# Redesigning a minibinder against a response regulatory domain

The target is a response regulatory domain-containing protein from Gammaproteobacteria.

Target sequence: MDLKNEKLILVVDDDVDTLEIAALLLSDIGYAVVTAADAQEALEHIDTYPGIDLLFTDLQMPGMLDGYGLISYLRSNGNNVPAILTSGLGRSPNGLPERTIFLSKPYTRGGLVQQIETFVGH

Starting minibinder: MNEKELLEIMKKAGMNPEEAVDYLFDLLEYYWEKYYEDGNNEEVDEDIEVIIELLRIYMKALQ

Here is the predicted structure of the unmutated complex.
């Protein structure tokens, strides 16, 4: 039996393997997942899926907006979707956007569950 | 380790799909840590891709 919680997570990462790992882990936990390869695709999905419960984005992405920029843009436009900013480059950026936490790669299944449940509930 | 070898190990161990998914995620965590430790290691990249492929198969079987 699938989990009763139908929360939707938007995963944004330009690395195909990392994107797939995140999508598989989140699906196994019981979340619905939509994926994007960059900030523009992510914004299109946000327009398409009005009920996105969590933005899960890599920091380092090519294009006009990186992950930090994507979250900041959303905040500037009144979108307060909870966000997890991930990076394999070590430390968190100084001054995270509102309702944003940082998660280092690689993360574990258990660590991911804990962060999401603490942050948005399951 | 290639996909065929890994699948044979899992079949010989008699894993049901739930057990296979748990095993594969544990294995993925191991190789994902090595990916960040070793960097540009093509063998680790290939191992990760094999594990992802098998996860897709077994997770679909649970649906």
């Amino acid at each position: 039996m699938d989990l009763k919680n139908e929360k939707l997570i938007l995963v944004v990462d330009d690395d195909v393997d990392t994107l797939e790992i995140a999508a598989l882990l989140l699906s196994d936990i019981g979340y619905a997942v939509v994926t994007a390869a960059d900030a523009q695709e992510a914004l299109e999905h946000i327009d398409t899926y009005p009920g996105i419960d969590l933005l899960f984005t890599d920091l380092q992405m090519p294009g006009m907006l990186d992950g930090y920029g994507l979250i900041s843009y959303l905040r500037s436009n009144g979108n307060n979707v909870p966000a997890i900013l991930t990076s394999g480059l070590g430390r968190s950026p100084n001054g995270l956007p509102e309702r944003t936490i940082f998660l280092s790669k690689p993360y574990t299944r258990g660590g991911l569950v804990q962060q999401i449940e603490t942050f948005v509930g399951h | 380790m290639n996909e065929k070898e890994l699948l044979e190990i899992m079949k010989k161990a008699g894993m049901n799909p739930e057990e296979a998914v748990d095993y594969l995620f544990d294995l993925l965590e191991y190789y994902w840590e090595k990916y960040y430790e070793d960097g540009n290691n093509e063998e680790v990249d290939e191992d990760i891709e094999v594990i992802i492929e098998l996860l897709r198969i077994y997770m679909k079987a649970l649906q």

All structures and changes in binding described here are predictions rather than measurements.

## Round 1: Phe25His + Trp32Tyr + Tyr36Glu + Met59Lys

The binder's Phe25 and Met59 lie against the target helix around Leu24 and Asp28. Its Trp32 spans target Ile21 and the Lys105–Tyr107 loop, which binder Tyr36 also touches.

Under these swaps, predicted affinity falls, and the starting design stays. The variant cannot be placed reliably on the target. Losing so much nonpolar surface is a plausible cause, though no single swap can be blamed.

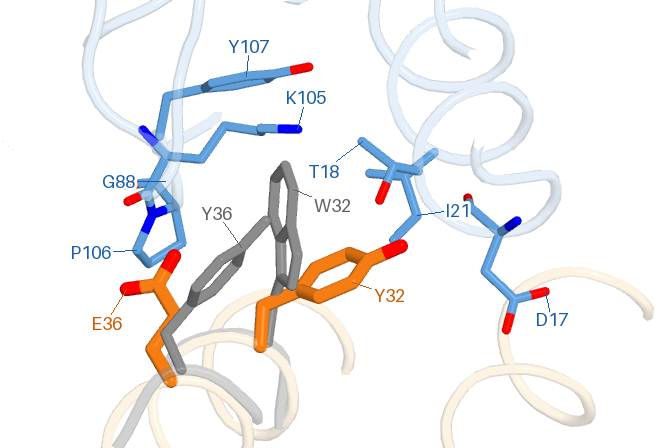
Trp32Tyr + Tyr36Glu overlaid on the earlier pose, with old side chains gray, new ones orange, and target residues, including Ile21 and Lys105–Tyr107, blue. In every panel, a dashed line is a polar contact in that particular model; some don't hold up in repeat predictions, and the text doesn't count them.

## Round 2: Glu33Phe

Glu33, on the binder's second helix, only grazes target Pro106.

Following Glu33Phe, the binder is predicted to bind more strongly, and the swap is kept. The ring lies along target Pro106, Tyr107 and Thr108, probably covering that loop better than a carboxylate can. Binder Glu49 also settles against target Asp17, while binder Glu29 loses its hydrogen bond to the backbone of target Arg109.

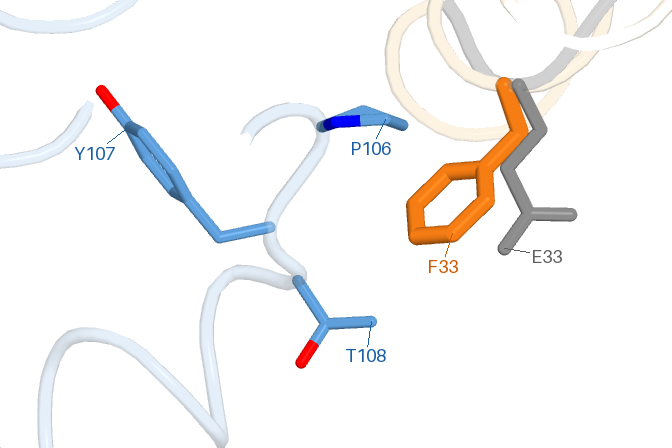
Glu33Phe beside target Pro106, Tyr107 and Thr108.

## Round 3: Arg56Met

Arg56, on the binder's third helix, forms a salt bridge with target Glu20.

The variant's affinity is estimated to be close to that of the best design so far, so arginine stays. Methionine merely brushes target Glu20 and Leu24, which suggests that the lost bridge brings little net benefit.

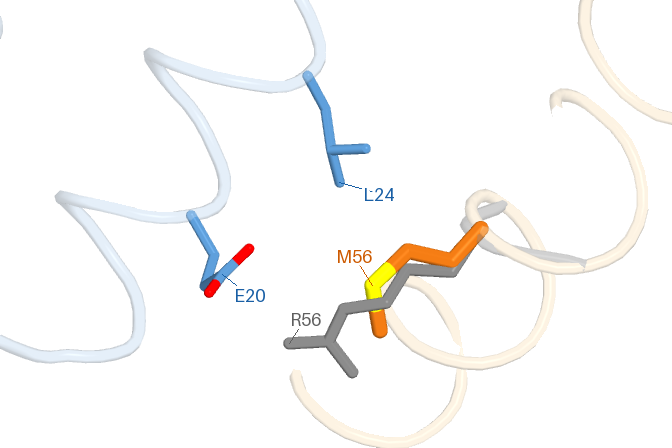
Arg56Met with target Glu20 and Leu24.

## Round 4: Tyr35Arg

Tyr35, on the binder's second helix, has no lasting contact with the target.

Tyr35Arg is computed to enhance affinity and is carried forward. The arginine reaches target Asp15 and forms a salt bridge, although binder Tyr36 slips off target Gly88. A long, positive side chain probably suits this acidic stretch of the target.

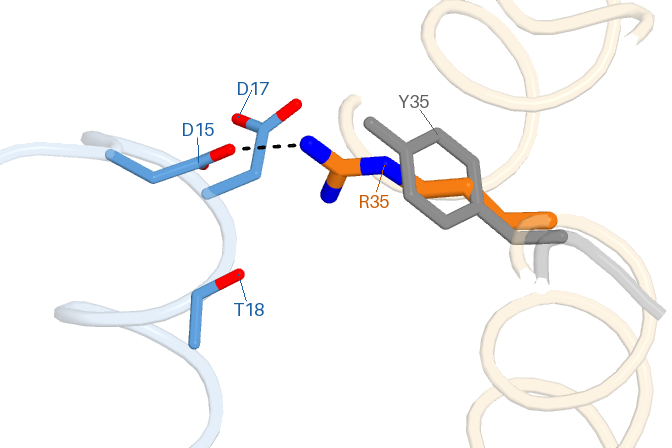
Tyr35Arg near target Asp15, Asp17 and Thr18.

## Round 5: Tyr36Trp

The binder's Tyr36 rests against Lys105 and Pro106 in the target loop.

In the Tyr36Trp variant, the modelled interaction is greatly weakened, and tyrosine stays. Tryptophan keeps those partners and adds target Gly88, while binder Glu49 loses its packing against target Asp17. The contacts hardly explain so large a drop; perhaps the bulkier ring disturbs how the helices sit.

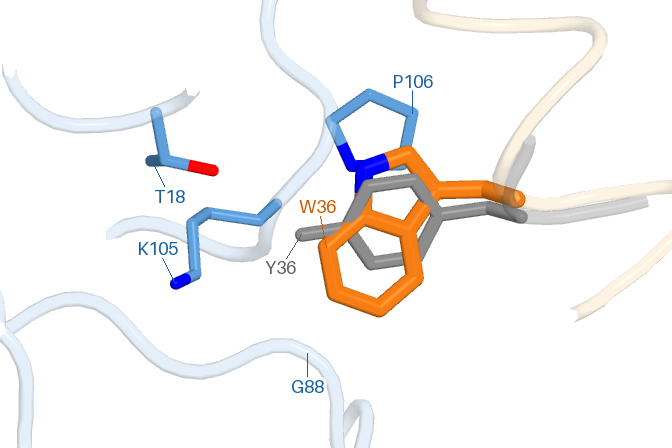
Tyr36Trp among target Thr18, Gly88, Lys105 and Pro106.

## Round 6: Trp32Gln

The binder's Trp32 links Ile21 on the target helix with Lys105, Pro106 and Tyr107 on the target loop.

Under Trp32Gln, predicted affinity moves downward, and the swap is dropped. Glutamine keeps only Ile21. Binder Asp22 and Glu29 regain a salt bridge and a backbone hydrogen bond, respectively, with target Arg109, but these apparently cannot replace a broad ring lying between helix and loop.

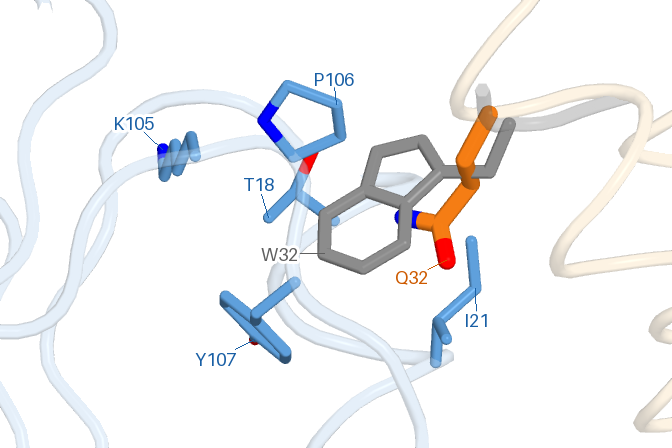
Trp32Gln with target Thr18, Ile21 and Lys105–Tyr107.

## Round 7: Leu28Ala + Trp32Gln + Tyr36Ala + Glu49Lys

Binder Leu28 and Trp32 share target Ile21, and Trp32 and Tyr36 both meet the target loop. Binder Glu49 sits near the like-charged target Asp17.

Following these swaps, the binder is expected to bind far more weakly, and none is kept. Lys49 pairs with Asp17 and Gln32 hydrogen-bonds to target Thr18, while Ala28 and Gln32 still touch Ile21. However, positions 32 and 36 leave the loop, and binder Phe33 loses target Tyr107 and Thr108. The lost aromatic packing probably outweighs the gains, which include contacts from binder Asp22 and Asp26 to target Arg109.

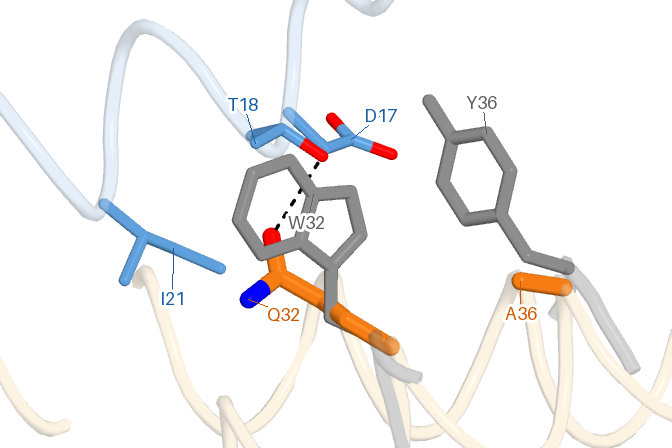
Trp32Gln + Tyr36Ala near target Asp17, Thr18 and Ile21, with the old binder overlaid on the new pose.

## Round 8: Arg35Pro

The binder's Arg35 reaches from the second helix to pair with target Asp15.

The variant's affinity is estimated to be far below that of the best design so far, and arginine stays. No dependable binding arrangement emerges. Proline removes the charge and lacks the backbone amide hydrogen that a helix uses, so it may also distort the segment carrying binder Trp32 and Phe33.

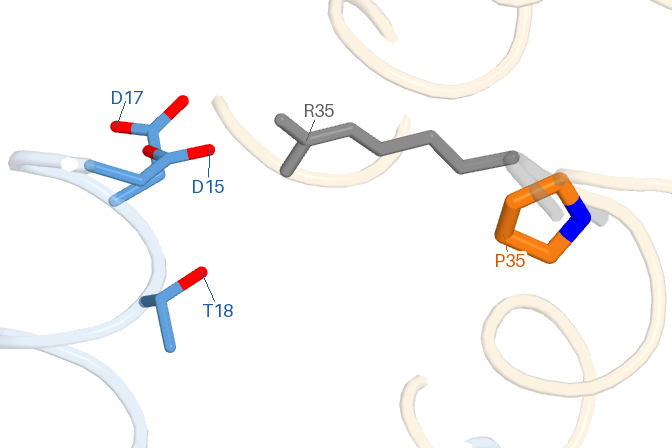
Arg35Pro with target Asp15, Asp17 and Thr18.

## Round 9: Trp32Gln + Phe33Lys + Tyr36Phe + Arg56Lys

Binder Trp32, Phe33 and Tyr36 together cover the target loop from Lys105 to Thr108, while binder Arg56 pairs with target Glu20.

This combination is computed to reduce affinity sharply and is discarded. Gln32 retains only target Ile21, and Lys33 only target Pro106. Phe36 still meets the loop and Lys56 keeps the salt bridge, so the lost rings at 32 and 33 are the likelier causes, though this round does not separate them.

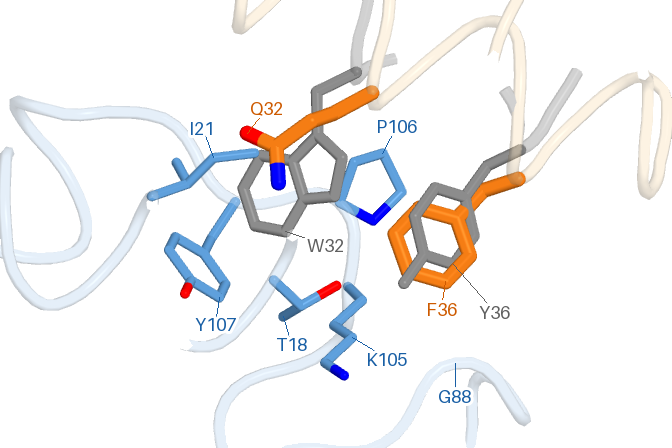
Trp32Gln + Tyr36Phe beside target Ile21, Gly88 and Lys105–Tyr107.

## Round 10: Met59Leu

Met59, late in the binder's third helix, lies across target Leu24, Ser27 and Asp28.

In the Met59Leu variant, the predicted interaction is weakened, so methionine stays. Leucine loses Ser27 and only skims Leu24 and Asp28. Both residues are nonpolar, so the difference probably lies in methionine's longer, more flexible reach.

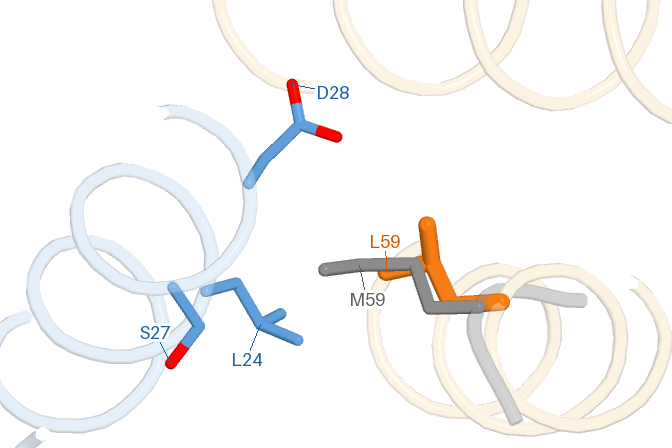
Met59Leu facing target Leu24, Ser27 and Asp28.

## Round 11: Gln63Trp

Gln63, the binder's last residue, lies beyond the helix and makes no consistent target contact.

Under Gln63Trp, computed affinity declines, and the swap is dropped. Tryptophan touches target Met1. That does not explain the decline, although a contact between potentially mobile chain ends may be worth little.

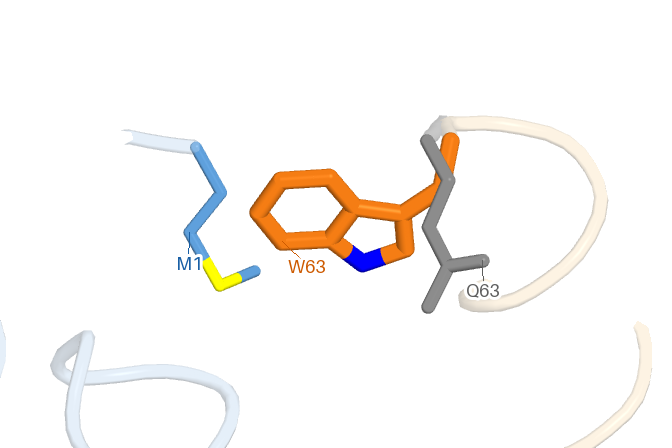
Gln63Trp beside target Met1.

## Round 12: Ile52Asn

Ile52, on the binder's third helix, nestles among target Asp17, Glu20, Ile21 and Leu24.

Following Ile52Asn, the binder is predicted to bind much more weakly, and isoleucine stays. The variant's position on the target becomes uncertain. Asparagine is roughly similar in size, so the likely problem is a polar amide where the target helix needs a hydrocarbon partner.

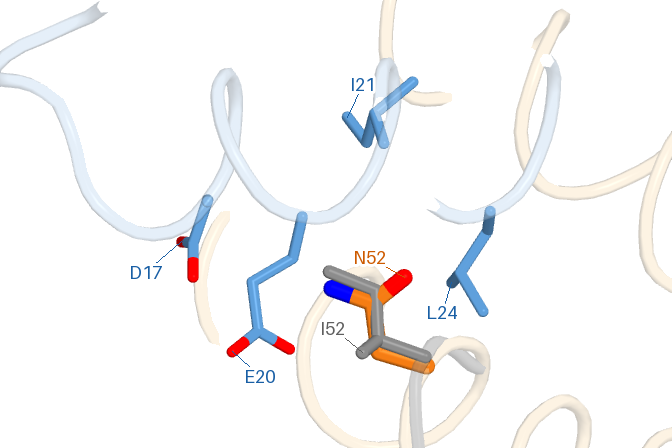
Ile52Asn overlaid on the earlier pose, with target Asp17, Glu20, Ile21 and Leu24.

## Round 13: Glu29Gln

Glu29, on the binder's second helix, leans against target Thr108.

The variant's affinity is estimated to be lower than that of the best design so far, so glutamate stays. Glutamine touches Thr108 too, leaving the contacts uninformative. Possibly the negative charge helps through a longer-range attraction to target Arg109.

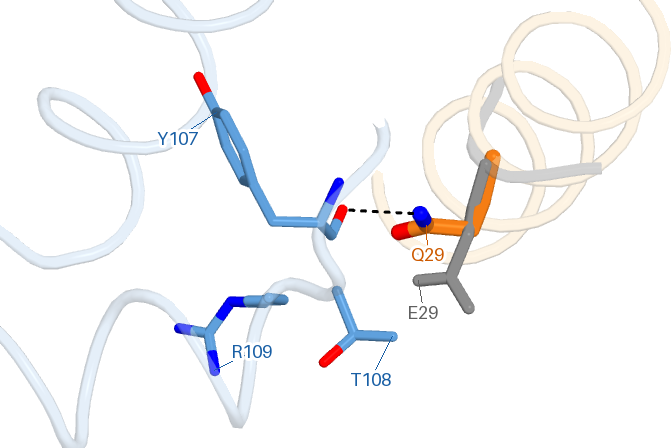
Glu29Gln near target Tyr107, Thr108 and Arg109.

## Round 14: Phe33Val

The binder's Phe33 covers target Pro106, Tyr107 and Thr108.

Phe33Val is modelled as an affinity-reducing change and is not kept. Valine reaches only Pro106, and a renewed salt bridge from binder Asp22 to target Arg109 does not compensate. Nonpolar character alone seems insufficient here without the size to extend along the loop.

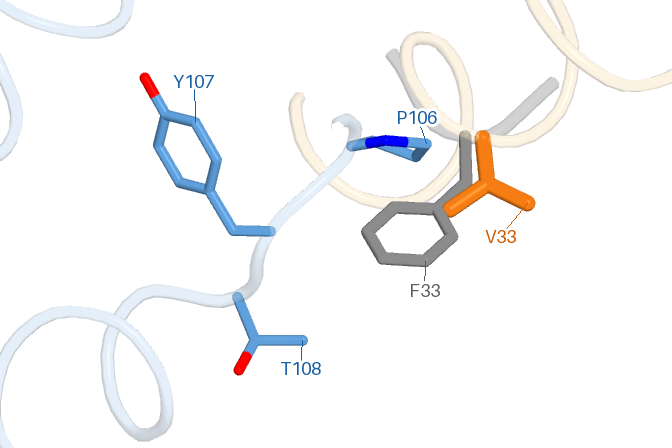
Phe33Val against target Pro106, Tyr107 and Thr108.

## Round 15: Arg56Lys

The binder's Arg56 lies against target Glu20 and forms a salt bridge with it.

In the Arg56Lys variant, the predicted interaction is strengthened, making this the best design so far. Lysine keeps the same bridge and finds no new partner, so the contacts do not account for the gain. In round 9, the accompanying swaps apparently masked any benefit.

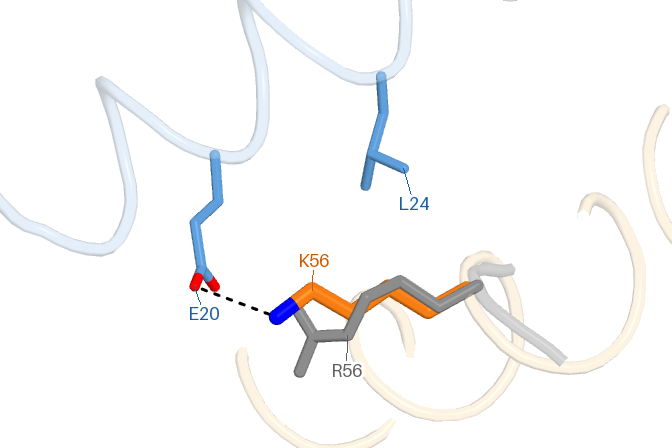
Arg56Lys with target Glu20 and Leu24.

## Round 16: Glu18Arg + Asp22Asn + Tyr36Ala + Glu49Lys

Glu18 and Asp22, on the binder's second helix, have no stable target partner at this stage. Binder Tyr36 touches target Lys105 and Pro106, and binder Glu49 remains beside target Asp17.

Under these swaps, predicted affinity moves upward, and all are kept. Arg18 forms a salt bridge with target Asp28, and Lys49 turns the like-charge encounter with Asp17 into another. Asn22 stays unengaged and Ala36 keeps only Pro106. Binder Trp32 gains target Thr18, while binder Arg35 and Ile52 lose target Asp15 and Leu24, respectively.

Better charge matching is the likely reason, though no swap is isolated. Tyr36Ala and Glu49Lys also appear in round 7, but here binder Leu28 and Trp32 remain intact.

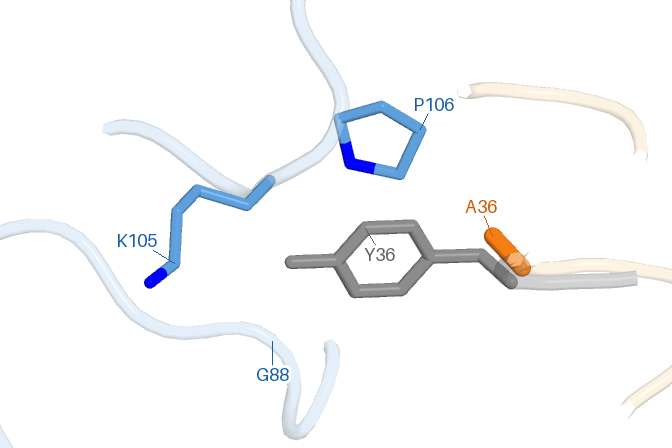
Tyr36Ala beside target Gly88, Lys105 and Pro106.

## Round 17: Lys56His

The binder's Lys56 rests on target Glu20 and pairs with its charge.

Following Lys56His, the binder is expected to bind about as strongly as before, so lysine stays. Histidine hydrogen-bonds to Glu20 and leans on target Leu24, which may together offset the lost salt bridge.

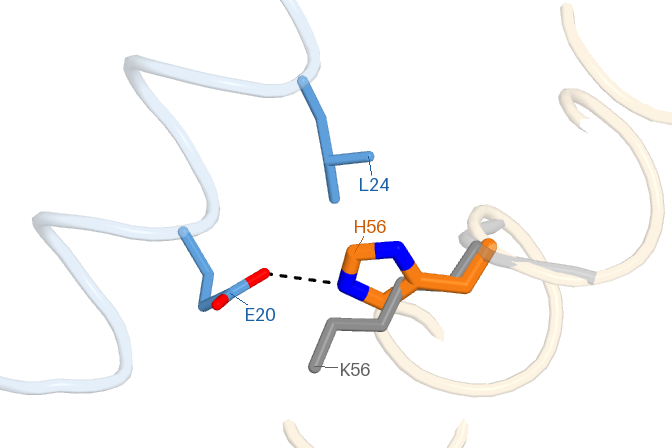
Lys56His with target Glu20 and Leu24.

## The final design and what this target wants

The best design overall comes from round 16 and is predicted to bind far better than the start, with a confidently modelled interface. It carries Glu18Arg + Asp22Asn + Glu33Phe + Tyr35Arg + Tyr36Ala + Glu49Lys + Arg56Lys.

Final minibinder: MNEKELLEIMKKAGMNPREAVNYLFDLLEYYWFKRAEDGNNEEVDEDIKVIIELLKIYMKALQ

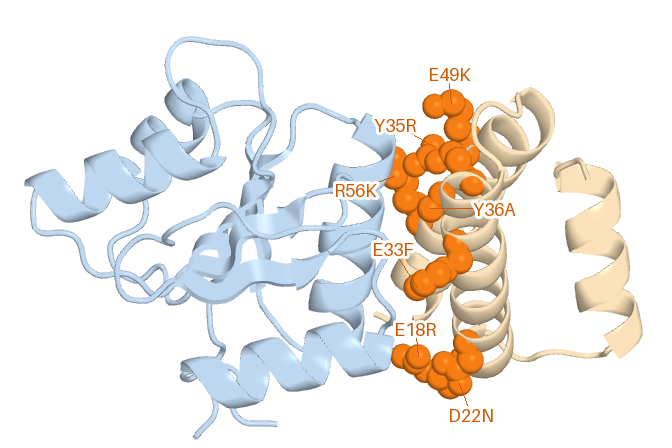
The whole final complex, with the target pale blue, the binder pale orange and side chains that differ from the start as orange spheres.

The predictions favor a nonpolar binder face that covers both the target helix around Ile21 and Leu24 and the Lys105–Thr108 loop. On the binder, that means tryptophan at 32 to span the two, a broad ring at 33 along the loop, hydrophobic isoleucine at 52 and methionine's reach at 59. Binder Phe25, Leu28 and Leu55 complete this face, though none is tested alone.

Around it, they favor positive binder residues facing target acids: Arg18 opposite Asp28 and Lys49 opposite Asp17, supported only as part of a group. Binder Arg35 helps when introduced, although its bridge does not persist. Position 56 does about equally well with lysine or histidine, while position 29 prefers glutamate to glutamine.

The predictions disfavor shrinking the central side chains or making them polar, putting proline in the second helix, and placing tryptophan at 36 or 63, where added contact comes with weaker computed binding.